# Shaping a minibinder against a DUF882 domain-containing protein

The target, a DUF882 domain-containing protein: MRLAPLGCPCCAAPAPGRRSLLRGAAGLLCAAIGGGAALAQVTAGAPRSLRIHRMQTEENFSGVYWQDGRYDREALKQLDWLFRDPAREEATPMDPRLFDVMHSVALQLDASEGFQVISGYRSPETNAARARESRRVSRASLHMSGMAADVRLPGRDSFGLARLAAEMQIGGVGLYRRDGFVHLDCGPARRW

The starting 63-residue minibinder: MTPEEAVEKYKDKYGKLPTFKQAYAEFLYEAYSSYPFTNEQMTELKRLGKKVFKEIEKEKKKQ

Predicted complex (target, then binder):
């Protein structure tokens, strides 16, 4: 469905350029809700948490990011900044389903020490530079969409991590054995 | 929250108007914390967001 056209006059926008942007955002919300009613289809379950150390910046996150069917606003803001492209100091709204993939993997492995994140969001500029330096970096990378992370679990073998994550079939998994990390994403399940 | 309310809240907190990326991020934080979207709805929201960014970039070039 395309974004809704301009609607209510009472929704007068701010400055011209920002009016177009804000109208687009309102259209996204309307389209996403679709039929209106909020459905509690998510089974009430334990809060979802992450523990993450960002290797390049030495920053950390530890906390609950999802509870009772909803993501935590402040946690998402902190995680977006933590996962930013440090070469450009550029953040993007991460797809929070990536955090769900990581949480599920950590639970399955009983990995209380949490993840070391080597790469999160990559700006198009950074990803293009990385792809020129390595054939192993995809030009259509989900890192540019805020849907992927390159990770390690301290004291765990990357092959074992990749194997378990791939068997879970909750997203894409790539093993980079020589580099010592595993790519996890919240896209279609696939392995390499 | 309406788009106008989000912009005012941002301006009150930070003393300046947000960029589109900042406004979009604030919208997503509010949406994800207020409404339990299904996976299909989140996928559609992301798809629509990409389209809006492309349209906004085209409008900026025309101005």

The target site combines helical residues, including Arg73, Leu76, Lys77, Asp80, Pro96 and Arg97, with loops at 69–71 and 90–95. The binder faces it mainly with helices 2 and 3. All structures and binding effects here are computed, not observed. Each design mutates the parent, the best binder so far, and is compared with it.

## Helix 2 and the following loop

Does the Ser34→Lys design hold the target more tightly? Seemingly not; its predicted grip stays similar. This helix 2 residue hydrogen-bonds to target Arg70 through its backbone, which lysine does too, despite a shift in pose. The parent stays.

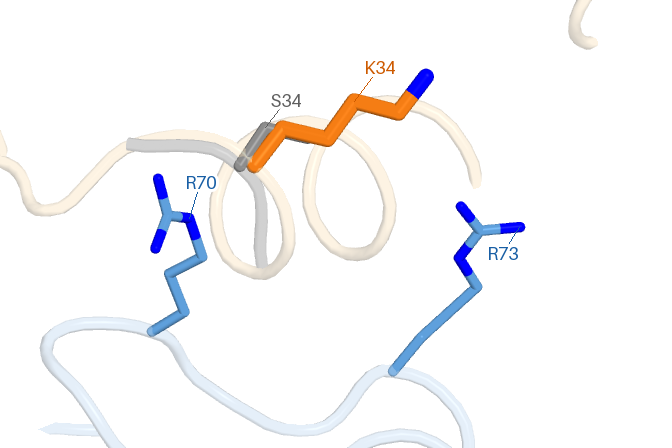
Ser34→Lys near target Arg70 and Arg73, with the old side chain gray, the new one orange and target residues blue. Dashes in these pictures mark polar contacts in a single prediction; the text goes by what most predictions agree on, which may be fewer bonds.

Is there any binding penalty from Pro36→Thr + Lys46→Arg? None; the prediction is a bonus. In the loop, Pro36 rests against target Gly69, whereas threonine hydrogen-bonds to its backbone. On helix 3, Lys46 bonds to the backbone of target Ser145. Arginine keeps that bond, adds the backbones of target Pro93 and Met94, and forms a salt bridge with Asp95, as suits its broad, multi-donor tip. The pose shifts and binder Phe37 leaves target Ala32. Either mutation could drive the gain, and both enter the parent.

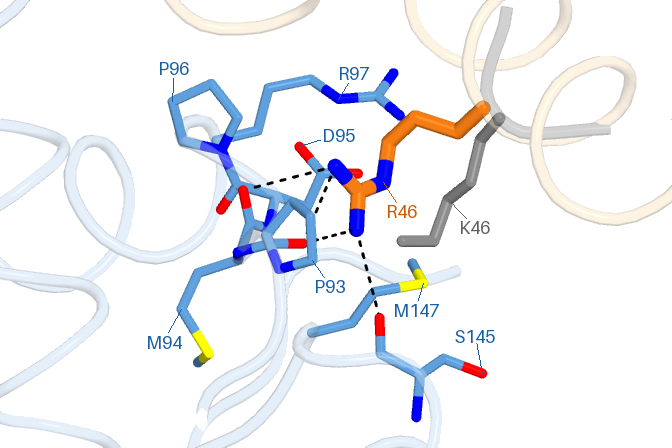
Lys46→Arg with target residues Pro93 to Arg97, Ser145 and Met147.

Would Leu28→Glu + Gln63→Leu hurt the binder's grip? Yes, predicted binding weakens greatly, and no reliable pose emerges. Leu28 on helix 2 lies against target Pro93, while terminal Gln63 only grazes target Pro16. A charge facing the nonpolar proline ring is the likelier culprit, though neither mutation is tested alone.

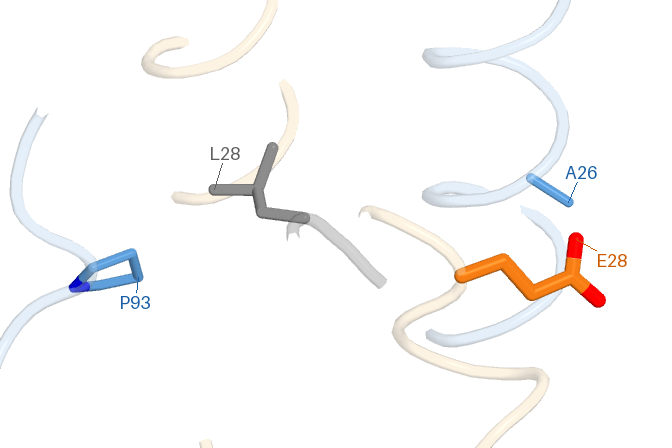
Leu28→Glu overlaid on the parent's pose, with target Ala26 and Pro93.

How does Ala25→Lys + Thr36→Ser affect affinity? Computed affinity falls sharply, leaving no dependable pose. Ala25 on helix 2 also sits against target Pro93, where a long, charged lysine may not fit. Serine retains a hydroxyl that could bond to target Gly69, but lacks threonine's methyl. Their shares of the loss are unknown.

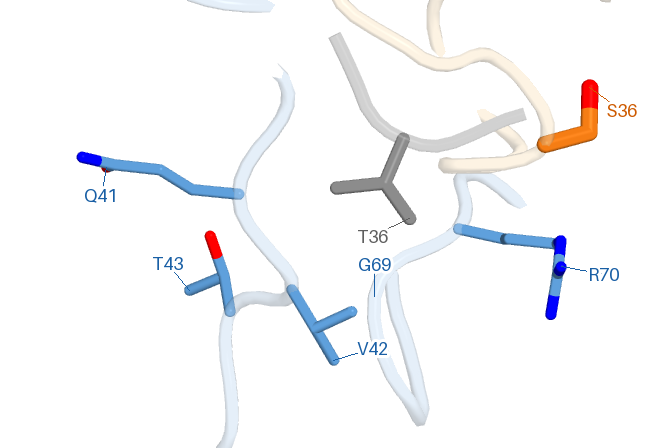
Thr36→Ser overlaid on the parent's pose, with target Gln41, Val42, Thr43, Gly69 and Arg70.

Would Ala31→Ser outcompete the parent? No, it is predicted to lose badly, and cannot be placed with confidence. Ala31 has no steady target contact, so contacts do not explain this. Serine is a poorer helix former and may unsettle helix 2.

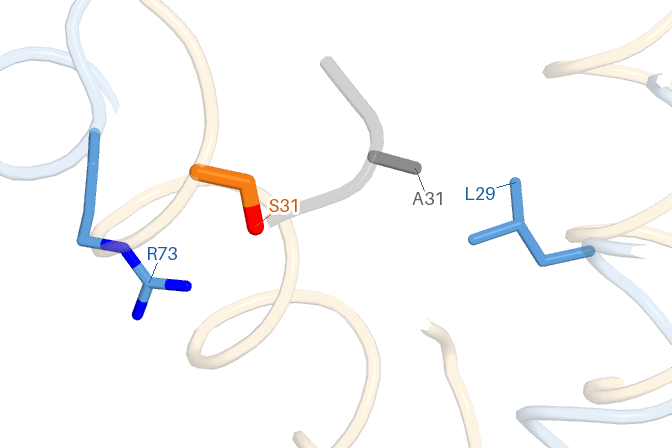
Ala31→Ser overlaid on the parent's pose, with target Leu29 and Arg73.

Does Glu26→Tyr hold the target more tightly? Seemingly not; its modelled grip loosens drastically, with no convincing pose. Glu26 on helix 2 forms salt bridges with target Arg73 and Lys77. A neutral, bulky ring cannot supply that negative charge, which probably explains the loss.

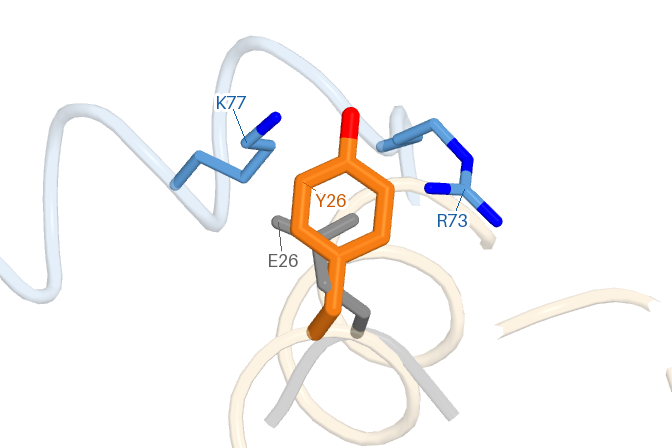
Glu26→Tyr overlaid on the parent's pose, with target Arg73 and Lys77.

Is there any penalty from Glu26→Asp + Phe27→Tyr? Yes, a heavy predicted penalty, and the pose becomes uncertain. Aspartate keeps the charge but may be too short to bridge target Arg73 and Lys77. Tyrosine adds a polar hydroxyl to a ring that lies against target Leu29. Either could be responsible.

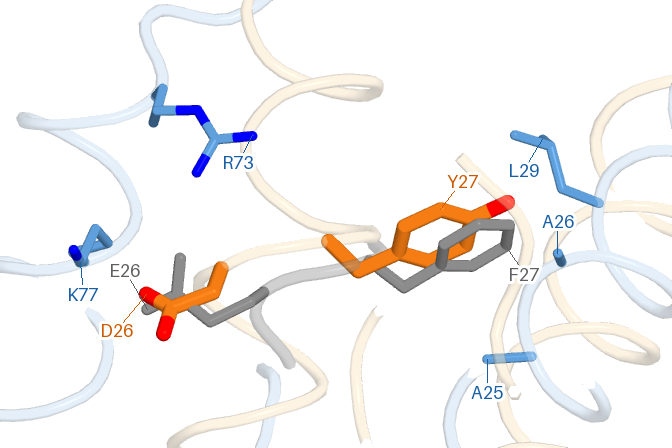
Glu26→Asp + Phe27→Tyr overlaid on the parent's pose, with target Ala25, Ala26, Leu29, Arg73 and Lys77.

Would Phe27→Trp hurt the grip? No, it is predicted to improve it. The pose shifts, and this helix 2 ring moves from target Leu29 to target Ala25. A broader, largely nonpolar surface may suit that stretch. The gain comes despite lost hydrogen bonds from binder Tyr14 to target Lys77 and binder Arg46 to target Ser145. Trp27 joins the parent.

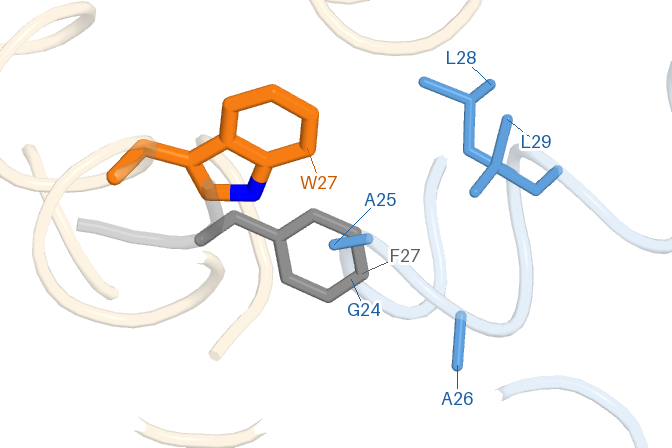
Phe27→Trp with target Gly24, Ala25, Ala26, Leu28 and Leu29.

## Across the three helices

How does Lys9→Leu + Ser34→Lys affect affinity? Predicted affinity increases. Position 9 on helix 1 has no steady target contact before or after, and position 34 only brushes target Arg70. The pose shifts, and binder Lys21 loses a hydrogen bond to target Tyr121, so contacts offer no explanation. Ser34→Lys alone was neutral, which hints at Leu9, but that was in a different parent. Both mutations are kept.

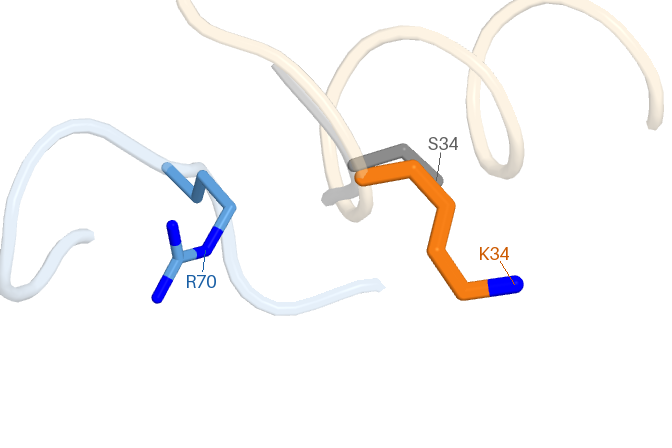
Ser34→Lys beside target Arg70.

Would Tyr29→Ser + Thr43→Asp outcompete the parent? No, it is expected to lose. Tyr29 on helix 2 nestles against target Arg73, Leu76, Lys77 and Asp80, hydrogen-bonding to the last; serine offers only a hydrogen bond to Arg73. On helix 3, aspartate turns Thr43's hydrogen bond with target Arg97 into a salt bridge. The shifted pose gains some contacts but loses others, including binder Glu30's bridge to target Arg73. The missing ring plausibly outweighs the new charge pair.

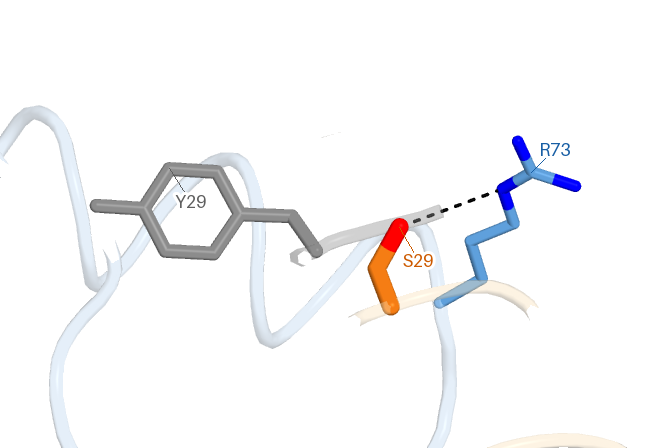
Tyr29→Ser beside target Arg73, with the parent overlaid on the new pose.

Does Tyr14→Gln + Met42→Leu hold the target more tightly? Seemingly not; its computed grip loosens. On helix 1, glutamine drops Tyr14's hydrogen bond to target Arg73. On helix 3, Met42 touches target Tyr71, Pro96 and Arg97, whereas the shorter, branched leucine reaches only Arg97. The pose shifts, and binder Asn39 loses a hydrogen bond to target Arg97. Both mutations may cost reach.

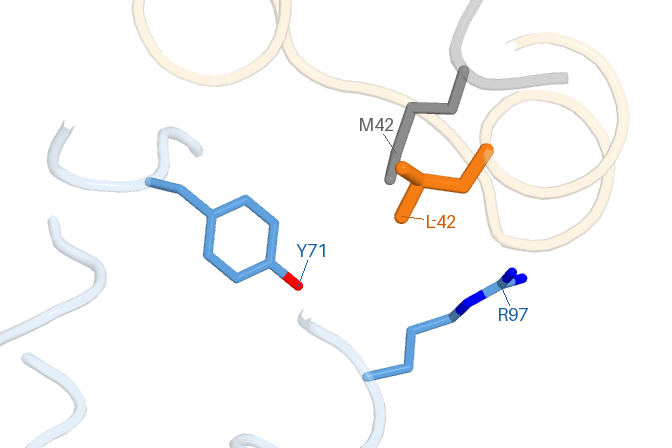
Met42→Leu with target Tyr71 and Arg97, the parent overlaid on the new pose.

Is there any penalty from Thr36→His + Asn39→Glu? Yes, a large one in the model, and the binder docks differently. Thr36 fits against target Gly69, but histidine ends up on target Arg178. Asn39 on helix 3 hydrogen-bonds to target Arg97, while glutamate finds no steady partner. An opposite charge evidently does not guarantee a salt bridge, though either mutation could cause the move.

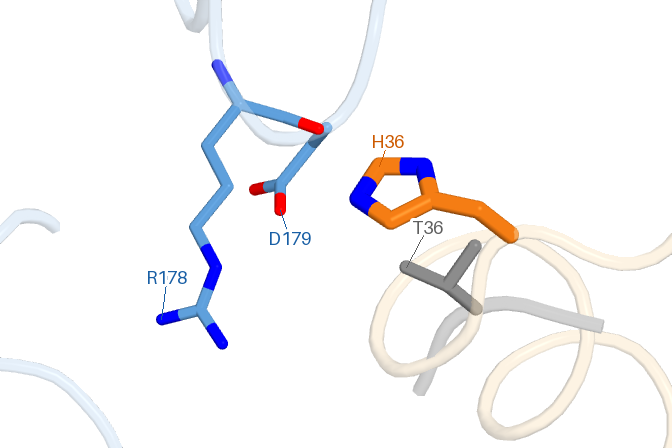
Thr36→His with target Arg178 and Asp179, the parent overlaid on the new pose.

Would Leu28→Met + Arg46→Ala hurt the grip? Yes, predicted binding is far weaker. In a shifted pose, methionine loses Leu28's contact with target Pro93. Alanine gives up Arg46's bonds to target Pro93, Met94 and Asp95. Both mutations release the same target loop, probably compounding the loss.

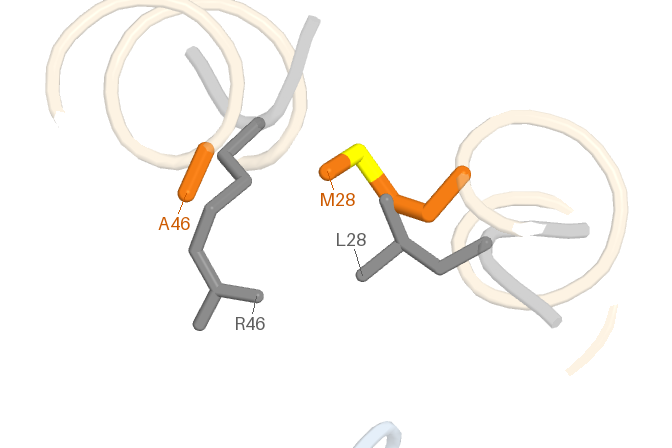
Leu28→Met + Arg46→Ala, the parent overlaid on the new pose, with no target residue near enough to draw.

How does Glu30→Ala affect affinity? Predicted affinity drops steeply, and no trustworthy pose remains. Glu30 on helix 2 forms a salt bridge with target Arg73, which alanine cannot do. This lone mutation suggests that binder Glu26 is not enough to hold that arginine.

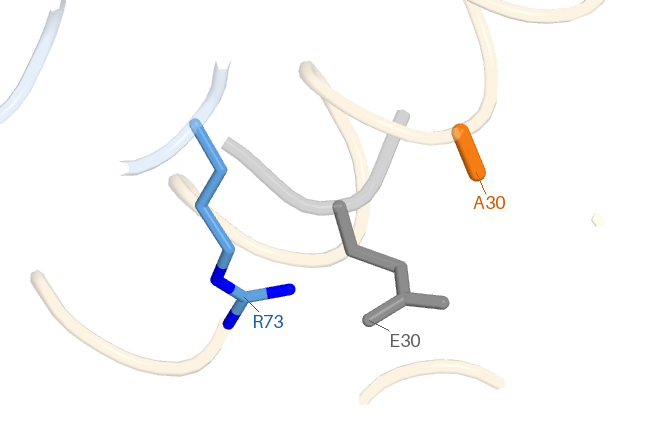
Glu30→Ala overlaid on the parent's pose, with target Arg73.

## The aromatic residues and helix 3

Would Tyr29→Phe + Arg46→Ala outcompete the parent? No, it is predicted to lose by far, with no settled pose. Phenylalanine keeps the ring but lacks the hydroxyl to bond with target Asp80, and alanine cannot pair with target Asp95. Both designs carrying Ala46 fare badly, implicating it without isolating it.

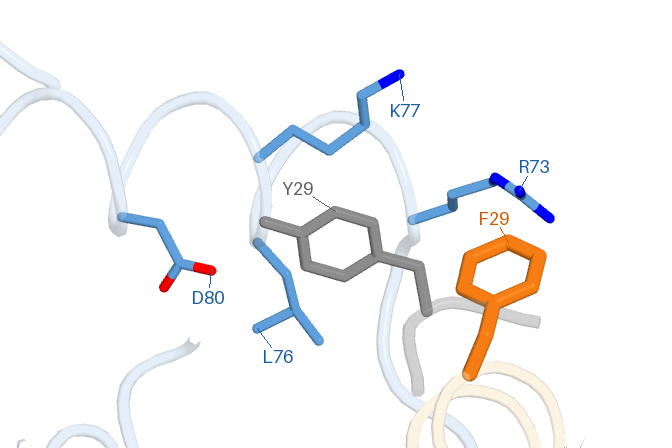
Tyr29→Phe overlaid on the parent's pose, with target Arg73, Leu76, Lys77 and Asp80.

Does Met42→Arg + Thr43→Glu hold the target more tightly? Seemingly not; its modelled grip is much looser, in a different pose. Arginine loses Met42's contacts with target Tyr71 and Pro96 and sits beside target Arg97, where like charges probably repel. Glutamate gives up Thr43's hydrogen bond to that arginine and merely skims target Met147.

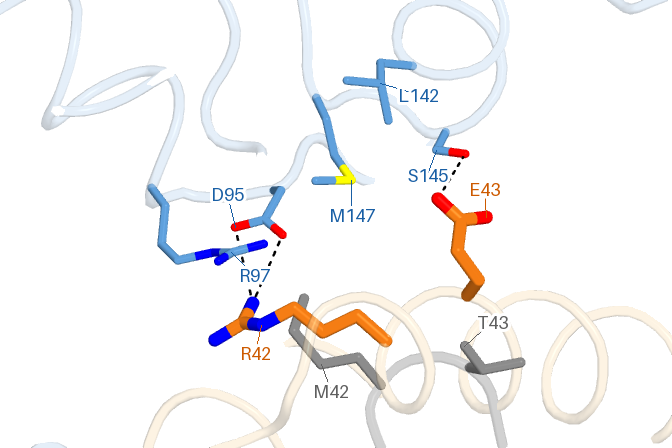
Met42→Arg + Thr43→Glu with target Asp95, Arg97, Leu142, Ser145 and Met147, the parent overlaid on the new pose.

Is there any penalty from Tyr32→Phe + Ser33→Phe? Yes, a severe predicted penalty, with no credible pose. On helix 2, Tyr32 lies against target Tyr71, Leu76 and Pro96 and makes a backbone-to-backbone hydrogen bond with Tyr71. Phenylalanine could in principle preserve these. Ser33 lightly touches target Arg70, Tyr71 and Arg73, so a ring there may crowd the interface, although the lost Tyr32 hydroxyl could also matter.

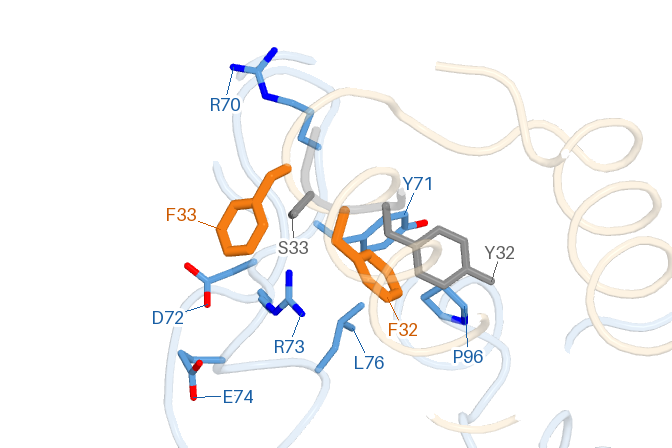
Tyr32→Phe + Ser33→Phe overlaid on the parent's pose, with target Arg70 to Glu74, Leu76 and Pro96.

Would Met42→Gln + Arg46→Lys hurt the grip? Yes, predicted binding weakens greatly as the pose shifts. Polar glutamine keeps contact with target Arg97 but loses Tyr71 and Pro96. Lysine retains the salt bridge to target Asp95, yet drops the bonds to the Pro93 and Met94 backbones and sits near positive Arg97. Both mutations may contribute.

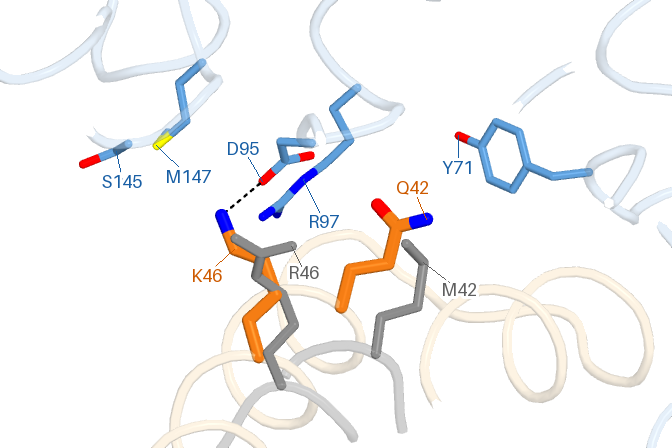
Met42→Gln + Arg46→Lys with target Tyr71, Asp95, Arg97, Ser145 and Met147, the parent overlaid on the new pose.

## What the target wants

The best design carries Lys9→Leu + Phe27→Trp + Ser34→Lys + Pro36→Thr + Lys46→Arg. It is predicted to bind far better than the starting binder, with a confidently modelled interface.

Its sequence: MTPEEAVELYKDKYGKLPTFKQAYAEWLYEAYSKYTFTNEQMTELRRLGKKVFKEIEKEKKKQ

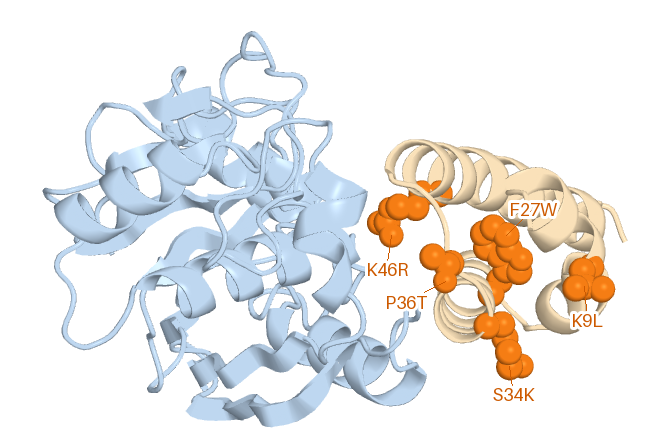
The final complex, with the target pale blue, the binder pale orange and side chains that differ from the start as orange spheres.

On helix 2, the predictions favor glutamates at 26 and 30 facing target Arg73, with Glu26 also reaching Lys77. They favor tyrosines at 29 and 32 around target Leu76, and small Ala25 and nonpolar Leu28 against target Pro93. Tryptophan is preferred at 27, though it makes no steady contact in the final model.

On helix 3, they favor flexible, nonpolar Met42 against target Tyr71 and Pro96, neutral hydrogen-bonding Asn39 and Thr43 at target Arg97, and Arg46 to engage both target Asp95 and the nearby backbone. Binder Thr36 and Tyr14 add hydrogen bonds to target Gly69 and Arg73.

The clearest things to avoid are removing either glutamate's charge and replacing Ala31 with serine. Paired mutations argue less firmly against charges facing target Pro93, bulk at binder position 33, polar side chains at 42, and anything shorter than arginine at 46.